# Fitting an antibody to the KH-like domain of Der

The surface this antibody covers is built from helices and the loops beside them, with a hydrophobic patch next to a cluster of charged side chains. It belongs to the KH-like domain of the GTPase Der from Francisella tularensis subsp. holarctica.

Target sequence: KKITTADATRLMQLAVEAHSPPMVGKFRIKLKYAHVGGHNPPVIVIHGNQVSRLPNSYKRYLENFFREALDFRGTPIVFEFKQSE

Starting antibody Fv: VH: QVQLVQSGAEVKKPGASVKVSCKASGYNVLLYNMHWVRQAPGQGLEWMGRILMLLDEPKYAPRLQDRVTMTRDTSTSTVYMELSSLRSEDTAVYYCARNLHESLDYWGQGTTVTVSS VL: DVVMTQSPLSLPVTLGQPASISCKSSQSLLFSDGKRYLNWFQQRPGQSPRRLIYWASNRASGVPDRFSGSGSGTDFTLKISRVEAEDVGVYYCMQGPQDPLTFGQGTRLEIK

Here is the predicted structure of the unmutated complex.
Amino acid sequence: KKITTADATRLMQLAVEAHSPPMVGKFRIKLKYAHVGGHNPPVIVIHGNQVSRLPNSYKRYLENFFREALDFRGTPIVFEFKQSE
Amino acid sequence: QVQLVQSGAEVKKPGASVKVSCKASGYNVLLYNMHWVRQAPGQGLEWMGRILMLLDEPKYAPRLQDRVTMTRDTSTSTVYMELSSLRSEDTAVYYCARNLHESLDYWGQGTTVTVSS
Amino acid sequence: DVVMTQSPLSLPVTLGQPASISCKSSQSLLFSDGKRYLNWFQQRPGQSPRRLIYWASNRASGVPDRFSGSGSGTDFTLKISRVEAEDVGVYYCMQGPQDPLTFGQGTRLEIK
């Protein structure tokens, strides 16, 4: 199964629309775009602002969201979060 | 609230095709994939396939893949299943069902398709 | 294909008594993520199926707590602690990890 950067970003945006990242103190966490960073296991790389502050509960939400949407039954998904330039 | 409303009953002759619709409401249709399952009279459940809603990518049960097509129209929140070259053994109730937790959490009301000469 | 075998196929039960339905898979449904990919559905007479249990033991929203699921990698059980009149119907197990998705034959629960 092949997923493009556009598809990964669109899926990320849908996940945020359904359930936004929480504010951490006065900081707004913004997820900007996503792409595939590897295979076996699938790696999804998310770029954004303040992403180091994402709670583990939100990271698990993203994992479940992507797994369901992409039909990755029985497959873990690894997320990497990178600060945007 | 989540609802899946299917098109009405169909009576078809052998060799024809049938296209069943499933209109979703109460949620964002791109967030959940859709499966199709059928049930012949007095019989159990048979999975037909599913479509990935975001990617518009179907996958079909091998026994049916030559005759089944699944499509979606996100602007109307509707998913379609078309079965061609109908035979009497295709007489069944056809269900759409939404995917959640590697399971089928909401089901349509069912569409009866009767294939008879 | 993963074969799902249910027993019994017919289950007459007295109101208020427990009921137990077995489902066995031809392959393990326990995966490296720790989840057991076994589902239970209820189909009341004249109705669409309704999800009861996912991941072997997780009760779906709105399902009464008298329903419970358990199991190993290949042997699974659905239990109803006290059967009520509304529980009449056919119960199906389903495996989800392997294509095609496959169901058990069904267990018809009736009040005797």

Antibody residues are marked heavy or light and numbered sequentially along each chain; unmarked residues belong to the target. Each mutant is built on the working design, the best so far, and compared with it. All structures and effects on binding here are computed, not measured in a laboratory.

## 1. Heavy H101Y/light K35D

Heavy H101 hydrogen-bonds to E68 through its backbone, and light K35 sits near the similarly charged R67. Is binding impaired by heavy H101Y/light K35D?

Result: No, it is predicted to be preserved, and the start remains the working design. Tyrosine keeps the backbone bond, while the aspartate finds no lasting partner.

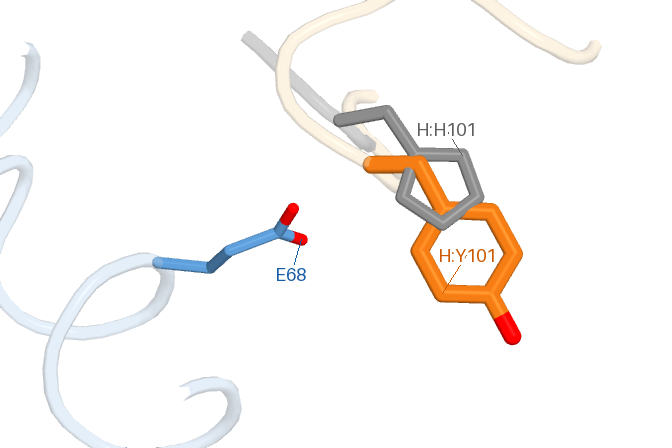
Heavy H101Y beside E68, with the old side chain gray, the new one orange and target residues blue. These views use one predicted model apiece and draw its polar contacts as dashes; the text counts only contacts that most of the models share.

## 2. Heavy L52W

Heavy L52, in CDR-H2, rests against K1 and D71. What's the effect of heavy L52W on binding?

Result: Negative, and strongly so in the prediction. No reliable bound arrangement emerges, perhaps because tryptophan is too bulky here.

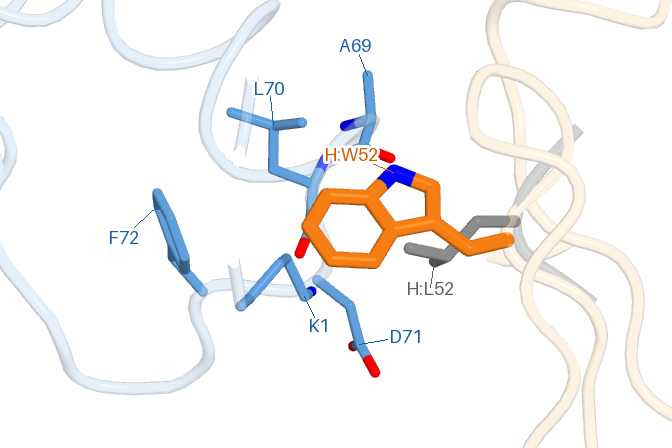
Heavy L52W laid onto the earlier pose, with K1, A69, L70, D71 and F72.

## 3. Heavy L55H/light S32Q

Heavy L55 lies against K1 and D7, and light S32 grazes G74. What should heavy L55H/light S32Q do to complex formation?

Result: It is predicted to be strongly disfavoured. The antibody cannot be placed with confidence, and this pair alone cannot show which swap is responsible.

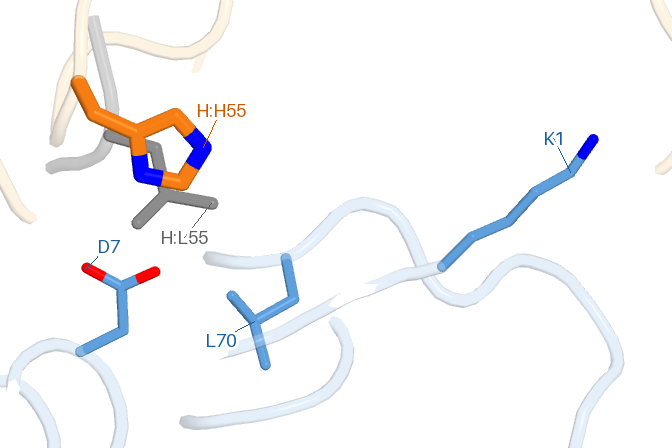
Heavy L55H with K1, D7 and L70.

## 4. Heavy L55H

If the working design acquires only heavy L55H, at that contact with K1 and D7, which way would binding move?

Result: Sharply downward, the prediction says. Placement is again uncertain, so this swap suffices to explain the previous loss. A polar ring may be a poor substitute for leucine's hydrophobic packing.

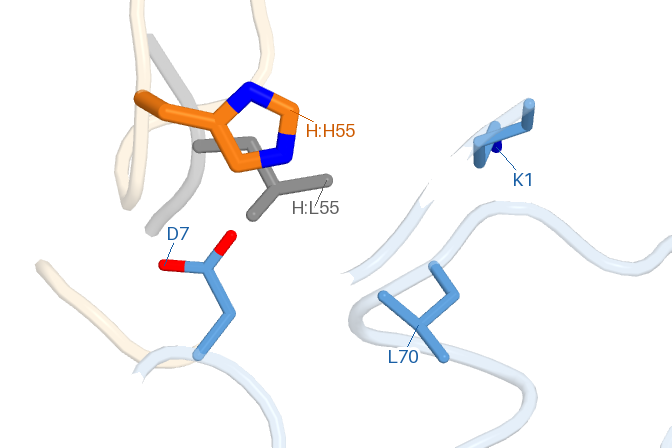
Heavy L55H laid onto the earlier pose, with K1, D7 and L70.

## 5. Heavy E102D

In CDR-H3, heavy E102 makes a backbone hydrogen bond to E68, with their negative charges close together. Should I prioritize heavy E102D when choosing binders to make?

Result: Yes, predicted binding rises, and the swap joins the working design. Aspartate keeps the backbone bond, nestles against E68 despite their shared charge, and forms a salt bridge with R67. Light Y37 also gains a hydrogen bond to R67. The shorter side chain plausibly fits this charged corner better.

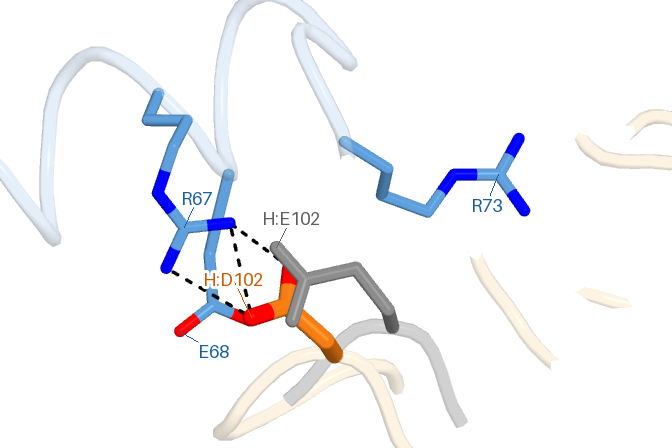
Heavy E102D with R67, E68 and R73.

## 6. Light Y37S

Light Y37, in CDR-L1, lies against R73 and G74 and hydrogen-bonds to R67 and the G74 backbone. Does light Y37S improve recognition?

Result: No, predicted recognition worsens. Serine holds none of these contacts, probably because it keeps a hydroxyl but lacks the ring's reach and packing surface.

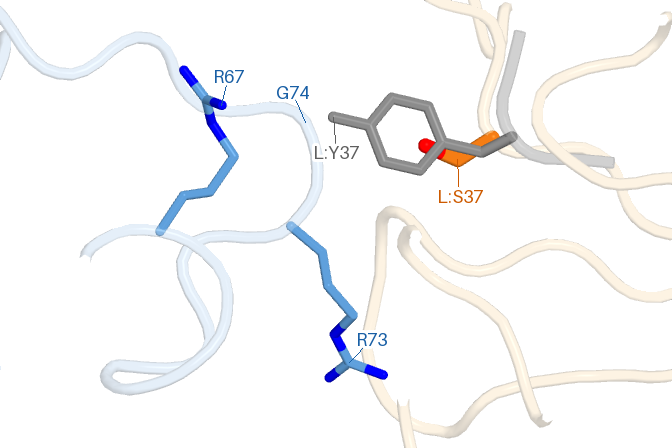
Light Y37S with R67, R73 and G74.

## 7. Heavy D102N/light F31L

Heavy D102 engages R67 and E68, while light F31 covers G74. Is binding impaired by heavy D102N/light F31L?

Result: No, it is predicted to hold, and neither swap is kept. Asparagine loses the salt bridge and backbone bond, but leucine reaches both R73 and G74. New links from heavy E57 to K1 and heavy N99 to E68 may help offset the loss.

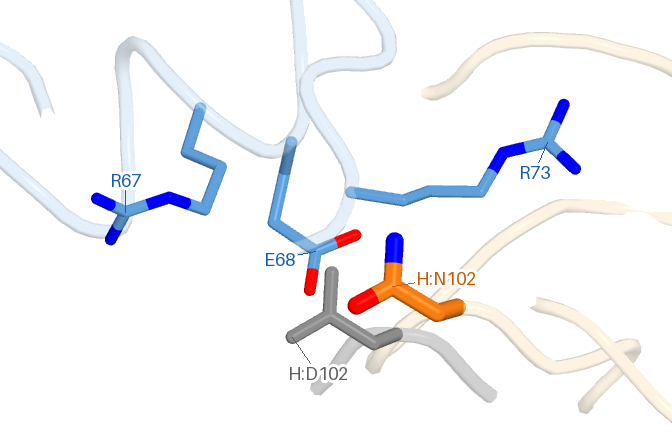
Heavy D102N with R67, E68 and R73.

## 8. Light K35L

Light K35 now hydrogen-bonds to N64 and remains near R67. What's the effect of light K35L?

Result: Neutral, as modelled, so lysine stays. Leucine only brushes R67; losing a hydrogen bond and relieving a repulsion may cancel out.

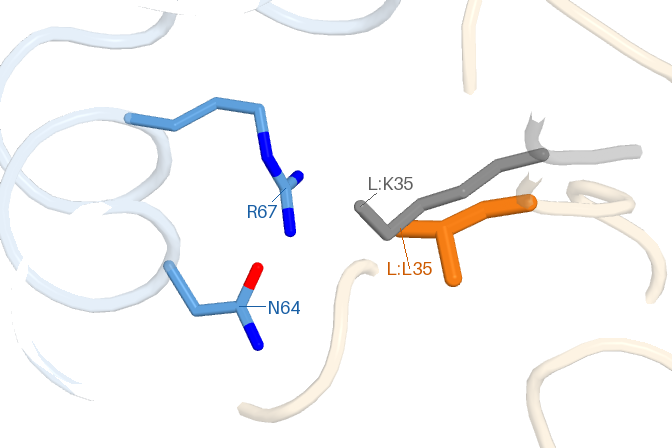
Light K35L with N64 and R67.

## 9. Heavy L55V/light Y37P

Heavy L55 touches D7, and light Y37 spans R67, R73 and G74. How should heavy L55V/light Y37P affect complex formation?

Result: It is predicted to be disfavoured. Valine still meets D7, whereas proline makes no lasting contact. Losing tyrosine is the likelier cause, given mutant 6, though valine is not tested alone.

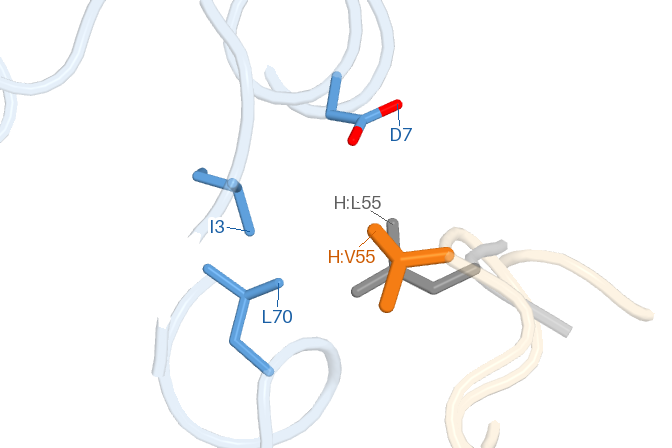
Heavy L55V with I3, D7 and L70.

## 10. Heavy N99Q/light F31L

Heavy N99, in CDR-H3, scarcely reaches E68, and light F31 rests on G74. If the working design acquires heavy N99Q/light F31L, which way would binding move?

Result: Upward, by prediction, and both swaps carry forward. Glutamine hydrogen-bonds to the side chain and backbone of E68, while leucine stays on G74. Glutamine's extra carbon may supply the needed reach, but neither swap is isolated.

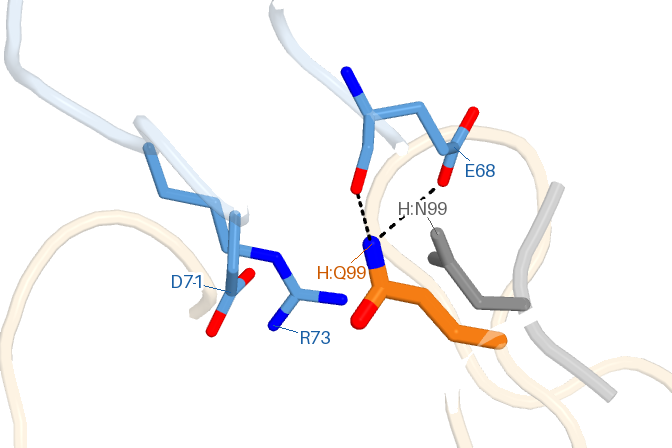
Heavy N99Q with E68, D71 and R73.

## 11. Heavy L31G

Heavy L31, in CDR-H1, sits on the hydrophobic pair L14 and F65. Should I prioritize heavy L31G?

Result: Yes, predicted binding rises greatly, and the working design takes the swap. Glycine itself hardly meets the pair, but heavy N28 and heavy L30 now settle on L14, and heavy N28 hydrogen-bonds to E17. Although a few contacts elsewhere lapse, removing bulk seems to let the loop seat better.

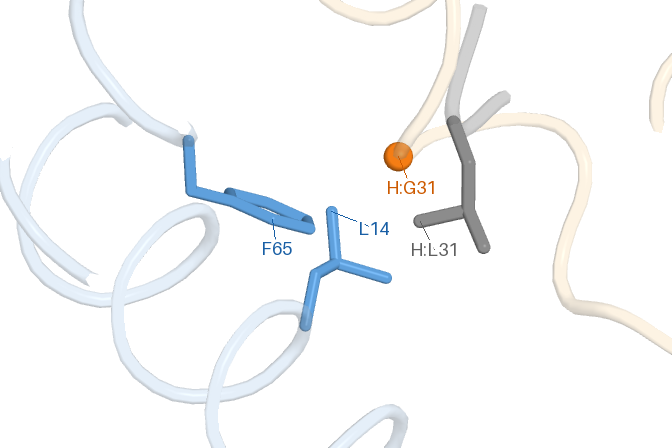
Heavy L31G with L14 and F65.

## 12. Heavy R50K

Heavy R50 forms a salt bridge with D71. Does heavy R50K improve recognition?

Result: No, predicted recognition is unaffected, and arginine stays. Lysine keeps the bridge, though it sits near the positive R73, suggesting that either basic residue serves.

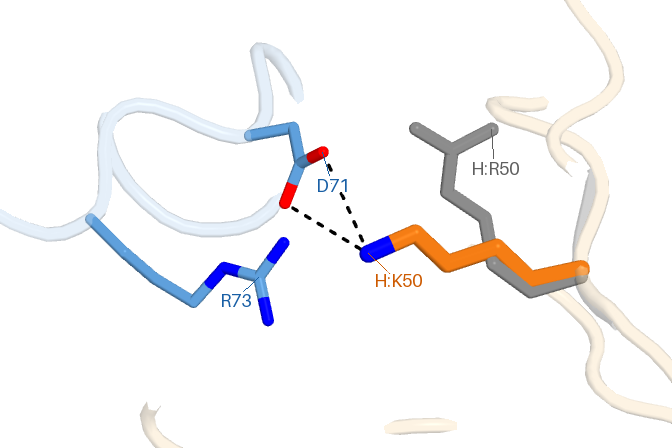
Heavy R50K with D71 and R73.

## 13. Heavy L100V/light P97R

Heavy L100 skims E68, and light P97 skims R73. Is binding impaired by heavy L100V/light P97R?

Result: No, it is expected to be preserved, and neither swap is adopted. Both replacements stay at the fringe of the interface, which probably limits their influence.

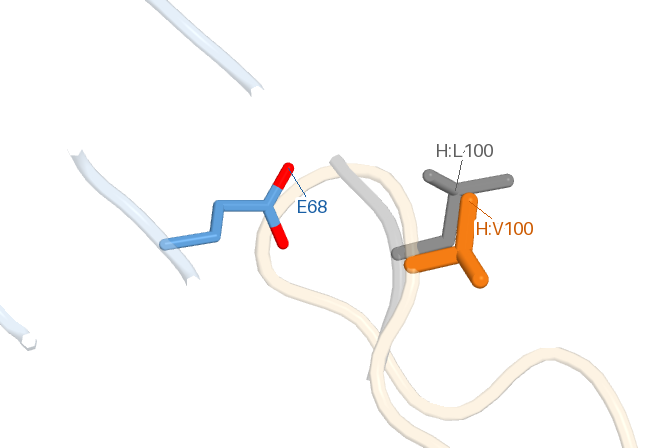
Heavy L100V with E68.

## 14. Heavy L54I

Heavy L54 leans on R10 and L11. What's the effect of heavy L54I?

Result: Neutral in the prediction, so leucine remains. Isoleucine keeps both contacts and adds A69; similar size and greasiness apparently suffice.

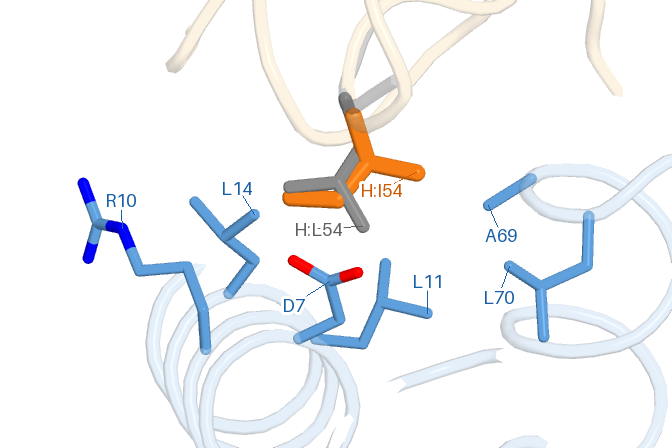
Heavy L54I with D7, R10, L11, L14, A69 and L70.

## 15. Heavy K59W

Heavy K59 puts a positive charge near R73. What should heavy K59W do to complex formation?

Result: It is predicted to be unaffected, and the swap is set aside. Tryptophan removes the charge but finds no stable contact, suggesting the repulsion costs little.

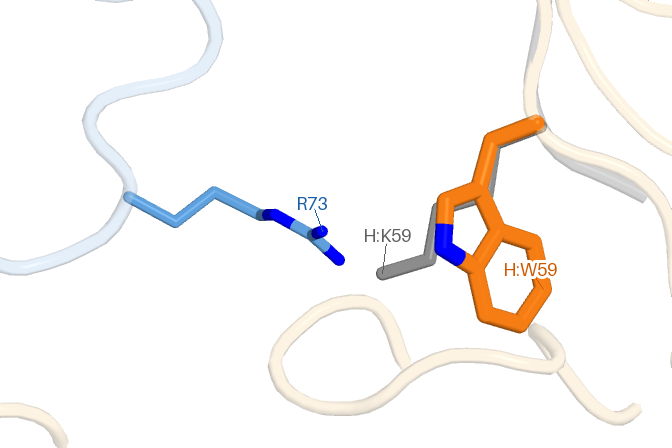
Heavy K59W with R73.

## 16. Heavy L30Q/heavy G31A

Heavy L30 rests on L14, while heavy G31 only grazes L14 and F65. If the working design acquires heavy L30Q/heavy G31A, where would binding move?

Result: Probably nowhere; the prediction stays flat and the working design stands. Glutamine keeps L14 and hydrogen-bonds to R10, while alanine contacts L14 and F65. A methyl group seems small enough to avoid the crowding inferred for leucine at heavy position 31.

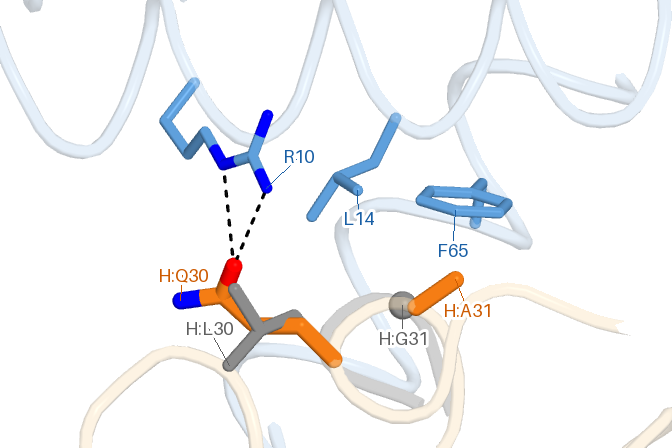
Heavy L30Q/heavy G31A with R10, L14 and F65.

## 17. Heavy Q99R/light L31E

Heavy Q99 hydrogen-bonds to E68, and light L31 covers R73 and G74. Should I prioritize heavy Q99R/light L31E?

Result: No, predicted binding falls. Arginine gives up the E68 bond and brings positive charge near R73, while glutamate loses most of leucine's packing. Either swap could be responsible.

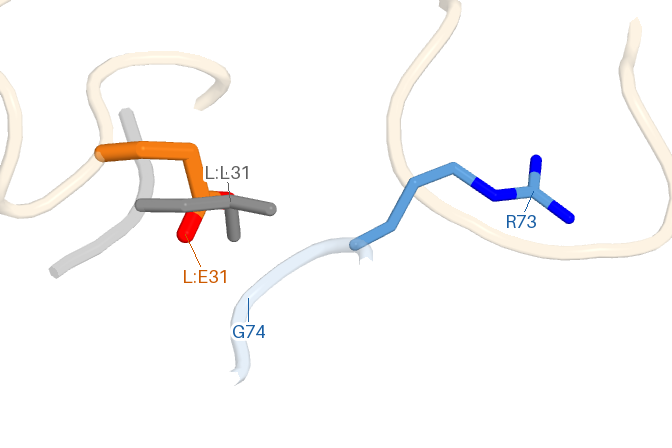
Light L31E with R73 and G74.

## 18. Heavy K59V/light W55E

Heavy K59 lies near R73, and light W55, in CDR-L2, rests against N64. Does heavy K59V/light W55E improve recognition?

Result: No, predicted recognition is about the same, and neither swap is kept. Valine just brushes D71, glutamate has no steady partner, and light Y37 loses its bond to R67. The contacts do not explain why these losses are tolerated.

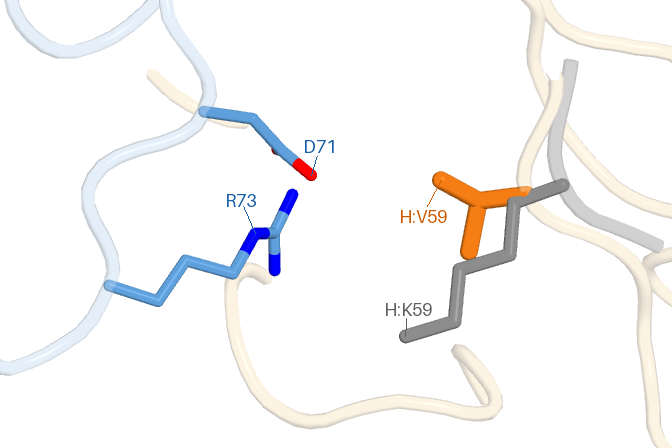
Heavy K59V with D71 and R73.

## What this target wants

The best design overall is mutant 11, carrying heavy L31G/N99Q/E102D and light F31L. It is predicted to bind far better than the start, with a confidently modelled interface.

Final sequence: VH: QVQLVQSGAEVKKPGASVKVSCKASGYNVLGYNMHWVRQAPGQGLEWMGRILMLLDEPKYAPRLQDRVTMTRDTSTSTVYMELSSLRSEDTAVYYCARQLHDSLDYWGQGTTVTVSS VL: DVVMTQSPLSLPVTLGQPASISCKSSQSLLLSDGKRYLNWFQQRPGQSPRRLIYWASNRASGVPDRFSGSGSGTDFTLKISRVEAEDVGVYYCMQGPQDPLTFGQGTRLEIK

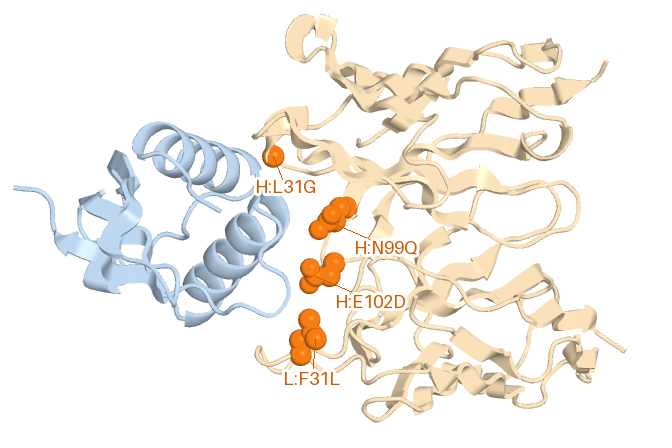
The final complex, with the target pale blue, the antibody pale orange and side chains that differ from the start as orange spheres.

At the charged cluster, the predictions favour polar side chains of suitable length. Aspartate at heavy 102 engages R67 and E68, and glutamine at heavy 99, introduced together with leucine at light 31, reaches E68. A basic residue at heavy 50 pairs with D71, and light D99 pairs with R73. Tyrosine at light 37 and a hydrophobic residue at light 31 cover the loop at R73 and G74.

Over L14 and F65, the predictions favour a very small residue at heavy 31, which appears to let its neighbours reach the helix. In CDR-H2 they favour medium aliphatic side chains: leucine at heavy 52 and 55, and leucine or isoleucine at heavy 54. Heavy 59 and light 35 tolerate varied chemistry.

The predictions argue against tryptophan at heavy 52, histidine at heavy 55, removing the ring at light 37, and combining arginine at heavy 99 with glutamate at light 31.